User: What surface does the binder cover? The target is a bacterial response regulatory domain-containing protein, and the binder is a nanobody.

Target sequence: MAAILVVDDEPEIVTLLRFVLEQDGHAVASAVHGMDALEKLGIEPPDPARALPNLIVLDIMMPVMDGYQLNMRLQSHPRTKEIPILVLTAKGQKMRDLFEMAPNVAAYVQKPFDPKMLRELISGILTSRKDKNG

Starting nanobody: QVQLQESGGGLVQAGGSLRLSCVASGRIFDDDFFVWFRQAPGKERKFVAAIRGERTVYAESVKGRFTISRDNAKNTVHLQMNSLKPEDTAVYYCHSVGKDRPGDYWGKGTQVTVSS

Here is the predicted structure of the unmutated complex.
Amino acid sequence: MAAILVVDDEPEIVTLLRFVLEQDGHAVASAVHGMDALEKLGIEPPDPARALPNLIVLDIMMPVMDGYQLNMRLQSHPRTKEIPILVLTAKGQKMRDLFEMAPNVAAYVQKPFDPKMLRELISGILTSRKDKNG
Amino acid sequence: QVQLQESGGGLVQAGGSLRLSCVASGRIFDDDFFVWFRQAPGKERKFVAAIRGERTVYAESVKGRFTISRDNAKNTVHLQMNSLKPEDTAVYYCHSVGKDRPGDYWGKGTQVTVSS
Repeated sequence: MAAILVVDDEPEIVTLLRFVLEQDGHAVASAVHGMDALEKLGIEPPDPARALPNLIVLDIMMPVMDGYQLNMRLQSHPRTKEIPILVLTAKGQKMRDLFEMAPNVAAYVQKPFDPKMLRELISGILTSRKDKNG
Repeated sequence: QVQLQESGGGLVQAGGSLRLSCVASGRIFDDDFFVWFRQAPGKERKFVAAIRGERTVYAESVKGRFTISRDNAKNTVHLQMNSLKPEDTAVYYCHSVGKDRPGDYWGKGTQVTVSS
């Protein structure tokens, strides 16, 4: 079980991701854009007591610079820099290589996606983070 | 407070070359992430090139013409721009993320103008 934050302004995508991820017992929260995400993470305004997710699913279908800027903020901040990011995007490869260079980007996934593949990918990301907890 | 300063812009004929520099006010490390963006008037900033360690990534429009490099001893990242085209005309910005460079620190930009 993990806490997952989905950053996506399309309510049908959020609904699908919640349905898919809750099947594996994950707790899913959502944010509609980058500033909403920063507030929910307690980054702006600062709230160091705010609980952090174990994974962020970041849809860059919003203006690409907003997704880039959010990702850069997250990997520069001491509270969020270790949180893995799964990038979710539409067809096409506009900034894939740039996002995949970021240390916190664990995967880059194109929509439409296979729900089974997405669940397995997320499970693998979360397991590799906690592989020594046994 | 970390600051980035770009230099090396100017006016050049199509087919020419320029070398941009981005100097960081603090120490840079191999795993620091440096990105060049450019912004033409009235347009959004667009990705140009990025470097982290020995890994480099380029926008398709500049592959084969531009080379990004890093000199950690001088706290500097360079963008060598060859075979310049009028479409490369823009203000070029440097952005960095790393252990000692948190947040959204951007340089003030350097103007590149390519005349036909």

Model: The site spans two helical stretches of the target, M65 to S76 and D97 to M101, and their adjoining loops. Numbering runs sequentially along each chain, without an antibody scheme. Every structure here, and every verdict on binding, comes from computation rather than measurement. Each candidate is compared with the parent, the best design so far.

User: What happens with F33Y in CDR1 and R101N in CDR3?

Model: The pair is expected to hurt. It adds a hydroxyl to one side chain and removes a positive charge from another, but neither parent nor candidate has a reliable placement on the target, so contacts cannot explain the result.

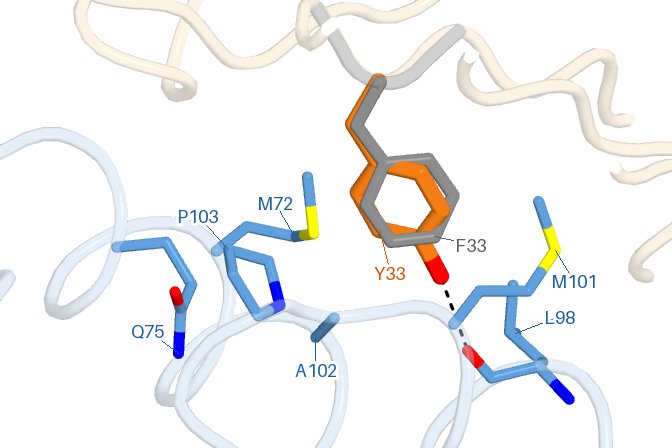
F33Y near target M72, L98 and M101, with the old side chain gray, the new one orange and target residues blue. In every panel, a dashed line is a polar contact in that particular model; some don't hold up in repeat predictions, and the text doesn't count them.

User: And A50Y with V57A, both in CDR2?

Model: Predicted affinity falls. One side chain grows and the other shrinks, with the binding position still uncertain.

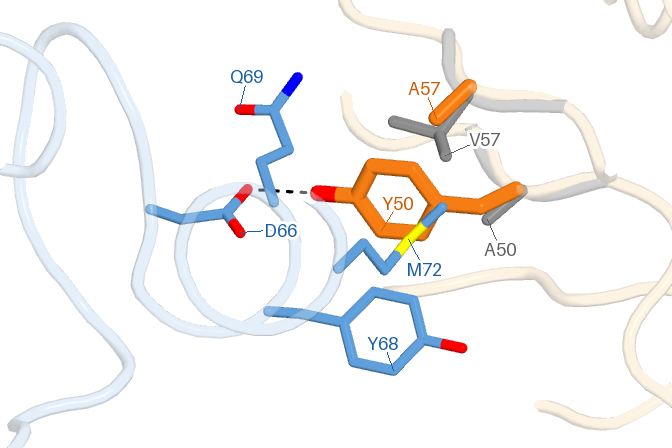
A50Y and V57A near target Y68, Q69 and M72, with the old binder overlaid on the new pose.

User: How about A50I with D104P in CDR3?

Model: This candidate ranks lower. Isoleucine adds bulk and proline restricts the backbone, but without a dependable model of the complex, neither can be blamed.

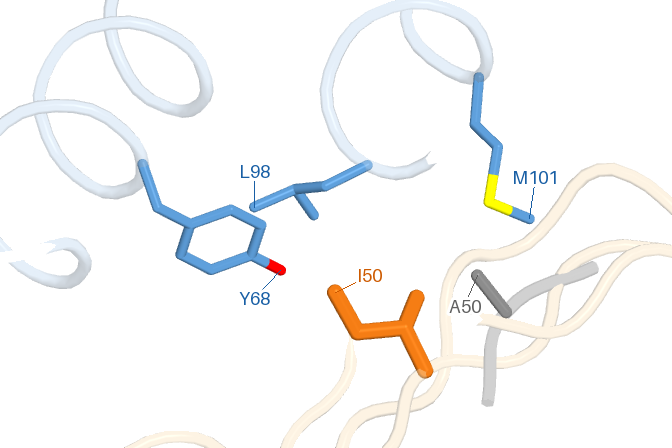
A50I beside target Y68, L98 and M101.

User: What do F33V and G103N do?

Model: They give a predicted loss. CDR1 gives up an aromatic ring and CDR3 a flexible glycine, and the interface remains unresolved.

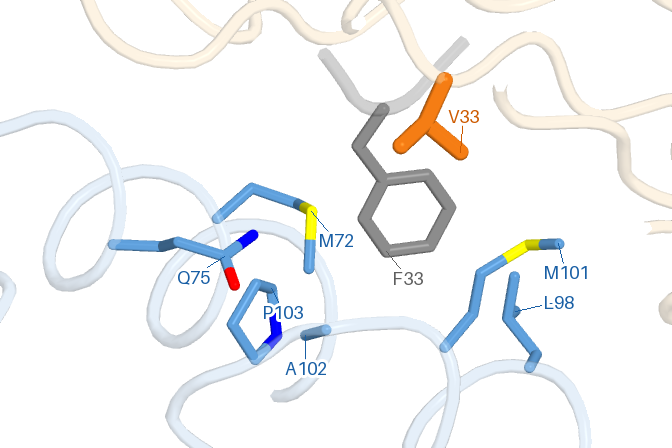
F33V near target M72, L98 and M101.

User: What about D104E alone?

Model: Predicted affinity is essentially unchanged. The acidic side chain gets longer, yet the nanobody finds no clear position, and the parent stays.

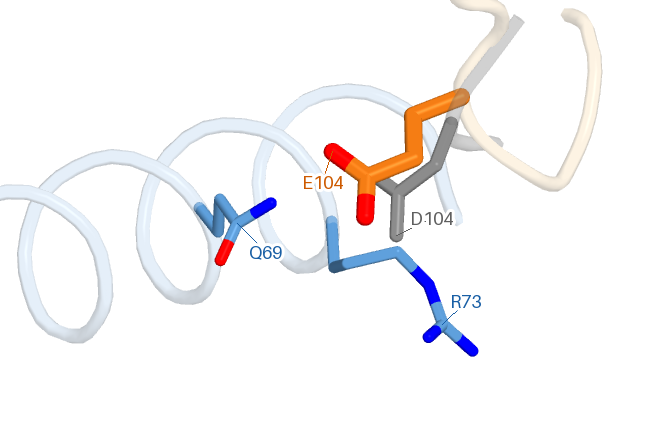
D104E beside target Q69 and R73.

User: And R101K with D104N?

Model: The candidate ranks about level with the parent and is not kept. It preserves one CDR3 charge and neutralizes another, with no trustworthy contacts to compare.

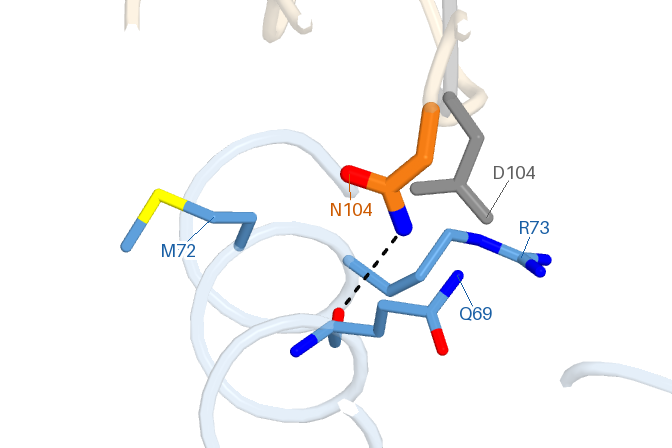
D104N near target Q69, M72 and R73.

User: How do I51Q in CDR2 and V97E in CDR3 fare?

Model: They are predicted to destabilize the complex. Both trade hydrophobic side chains for polar ones, though the placement is too doubtful to show whether that matters.

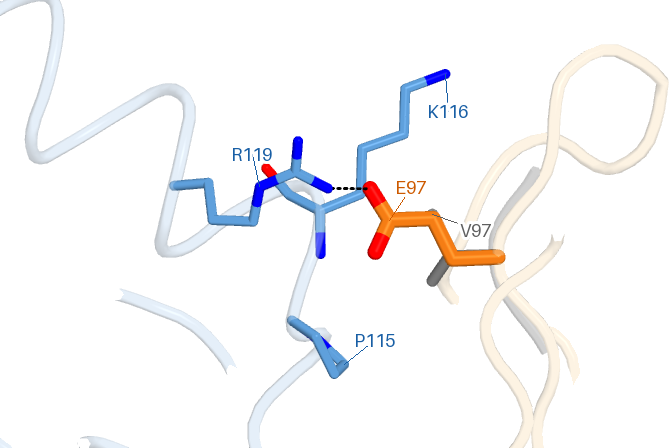
V97E near target P115, K116 and R119, with the old binder overlaid on the new pose.

User: What about F33T with V97H?

Model: These replacements are expected to hurt. Both add polarity, and the modelled interface is too uncertain to supply a cause.

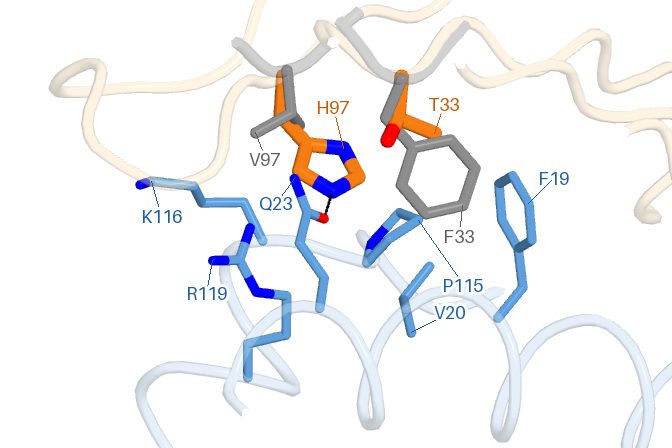
V97H and F33T near target F19, Q23 and K116, with the old binder overlaid on the new pose.

User: What comes of F33M with K99R?

Model: Predicted affinity rises, and this candidate becomes the parent. The nanobody now has a credible position. Its M33 nestles against target M72 and M101, where a flexible, nonpolar chain plausibly fits well. In CDR3, R99 forms a salt bridge with target E82, hydrogen-bonds to the backbone of target K81 and rests on target P103. Arginine's broad charged tip suits such multiple partners, but either replacement could be driving the gain.

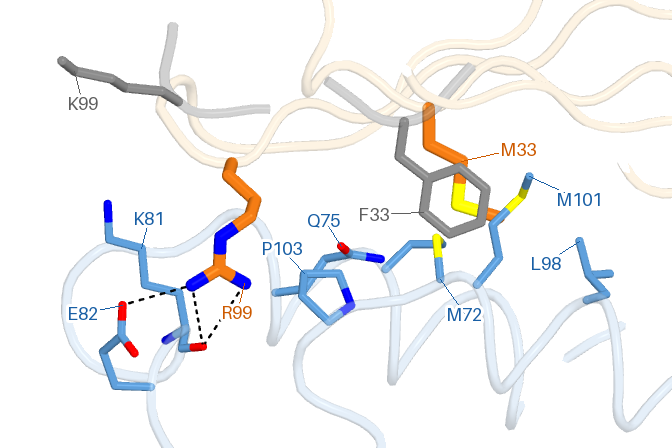
F33M and K99R with target M72, K81, E82, M101 and P103.

User: On that parent, what about A50G with D104E?

Model: The result is a large predicted gain, and both are carried forward. The binder's A50 lies against target M101, which G50 only grazes. Conversely, its D104 only grazes target R73, while the longer E104 lies along it.

More of CDR3 engages too: R99 meets target Q75, P102 meets target P78, and G103 makes a backbone-to-backbone hydrogen bond with target S76. Less bulk and longer reach may let the nanobody settle closer. D104E alone is neutral in the starting design, but that different background leaves the credit here undivided.

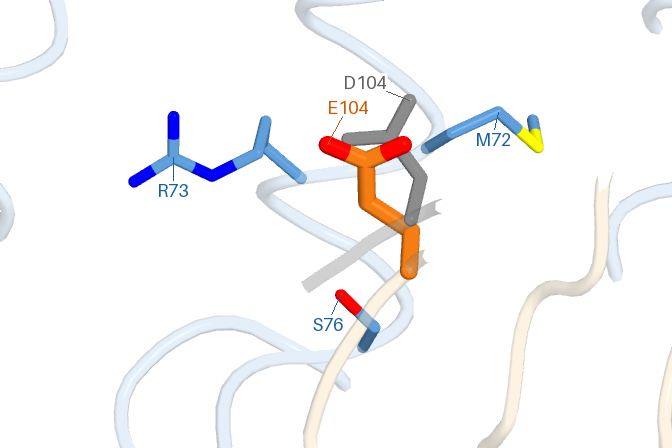
D104E beside target M72, R73 and S76.

User: What about F34V in CDR1 with P102Q in CDR3?

Model: Predicted affinity falls sharply. Binder position 34 has no lasting target contact before or after. The binder's P102 rests on target P78, whereas Q102 finds no stable partner. Backbone hydrogen bonds from R99 to target K81 and from G103 to target S76 also vanish, suggesting a disturbed loop.

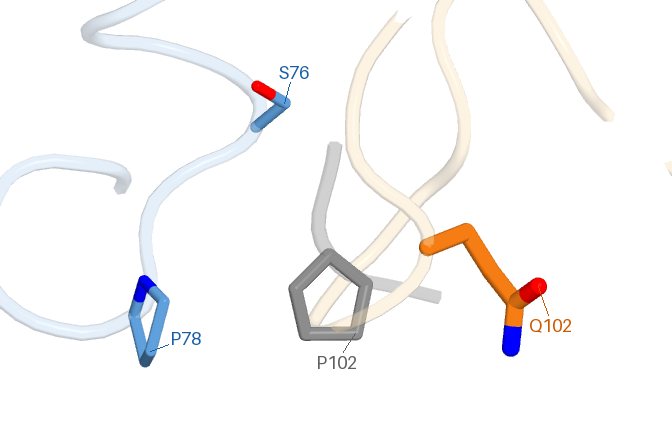
P102Q with target S76 and P78.

User: And R99K with E104D?

Model: Reverting these two is expected to hurt badly. The binder's K99 keeps none of arginine's contacts with target Q75, K81, E82 and P103, so positive charge alone seems insufficient. Its D104 still lies against target R73, and framework W106 gains contact with target Y68, but binder P102 and G103 lose their hold on target P78 and S76. The contacts point toward position 99, without isolating it.

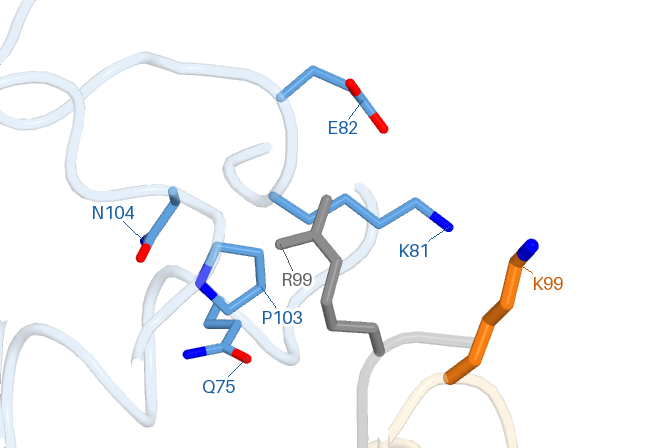
R99K with target Q75, K81, E82 and P103.

User: What does P102F do?

Model: It ranks far lower. Phenylalanine keeps proline's contact with target P78 and adds one with target S76, so lost contact at this position does not explain the result. Proline's ring restrains the backbone and may hold CDR3 in a suitable shape.

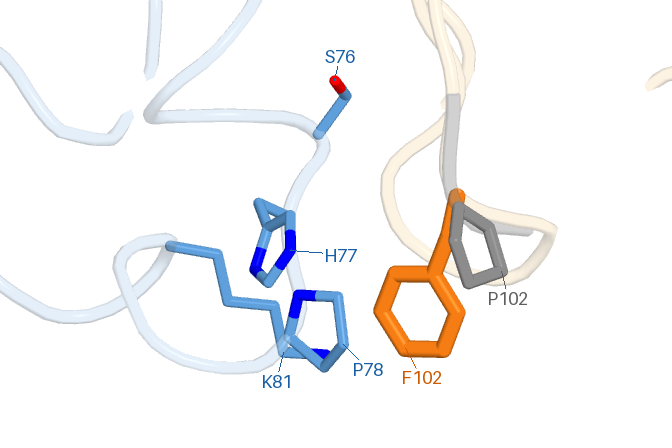
P102F with target S76, H77, P78 and K81.

User: And P102Q by itself?

Model: It is predicted to destabilize the complex severely. Glutamine leaves target P78 and merely brushes target S76. This replacement is therefore enough for a large predicted loss without F34V. With aromatic and polar substitutes both faring poorly, proline's compact, rigid shape is the likely requirement.

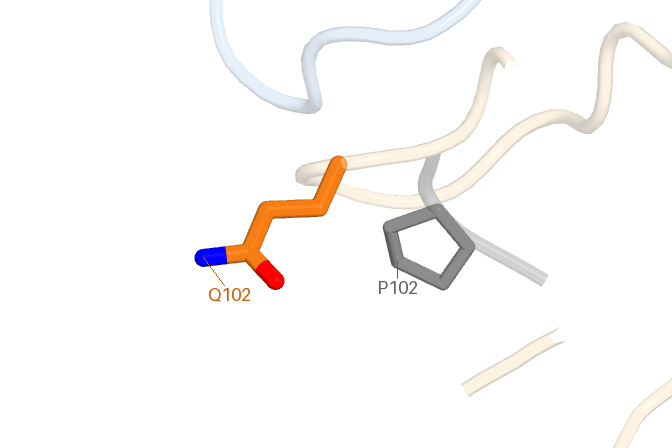
P102Q with the old binder overlaid on the new pose, and no target residue near enough to draw.

User: What about I51G?

Model: It is expected to help, and the candidate becomes the parent. Isoleucine and glycine alike only skim target M101, and the new contacts appear elsewhere. The binder's E104 and W106 both hydrogen-bond to target Q69, and W106 leans on target Y68. The effect seems indirect, perhaps because glycine lets CDR2 relax and the nanobody shift.

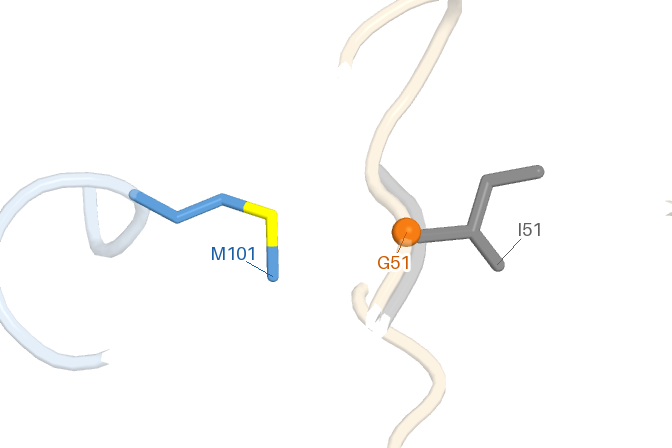
I51G beside target M101.

User: How do V35N in CDR1 and G98S in CDR3 fare?

Model: They bring a large predicted loss. In the parent, V35 sits against target L98, and G98 lightly touches target Q75 and S76. The candidate has no reliable placement at all. Asparagine may suit a leucine neighbor poorly, or serine may crowd a tight turn; the pair cannot separate these explanations.

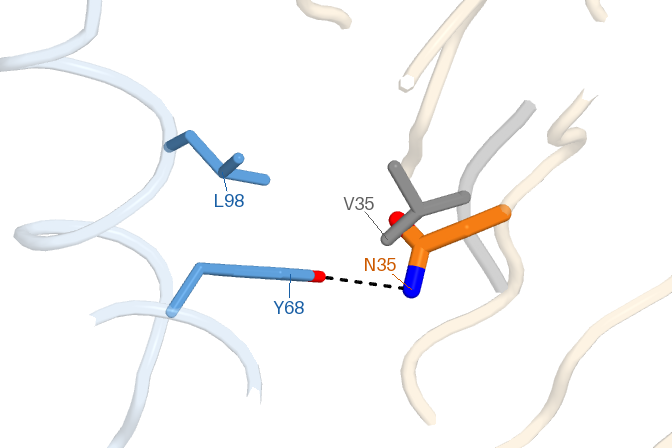
V35N with target Y68 and L98.

User: Which design is best overall?

Model: The one carrying F33M, A50G, I51G, K99R and D104E. It ranks far higher than the start, with a confidently predicted interface.

Its sequence: QVQLQESGGGLVQAGGSLRLSCVASGRIFDDDMFVWFRQAPGKERKFVAGGRGERTVYAESVKGRFTISRDNAKNTVHLQMNSLKPEDTAVYYCHSVGRDRPGEYWGKGTQVTVSS

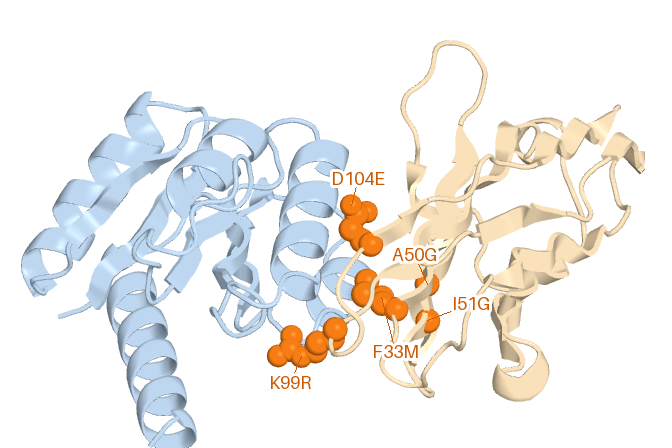
The whole final complex, with the target pale blue, the binder pale orange and side chains that differ from the start as orange spheres.

User: What does this target want from a binder?

Model: The predictions favor nonpolar and aromatic side chains over its helices. Binder M33 and V97 cover target M72, V35 and F47 cover target L98, and M33 and V57 meet target M101. Framework F37 and W106 lie against target M65 and Y68, while binder H95 hydrogen-bonds to that tyrosine.

Around this patch, they favor specific polar partners. Binder R99 pairs with target E82, D100 with target K81, and R52 with the backbone of target M101. The long, acidic E104 reaches target Q69 and R73. Proline at binder position 102 meets target P78, and the glycine after it bonds to the backbone of target S76. Glycines at binder positions 50 and 51 are also favored, though only the latter is tested alone.

The clearest thing to avoid is replacing binder P102. On weaker evidence from paired replacements, the predictions also disfavor bulk at binder position 50, lysine at 99, and polar substitutes at 33, 35, 97 and 98.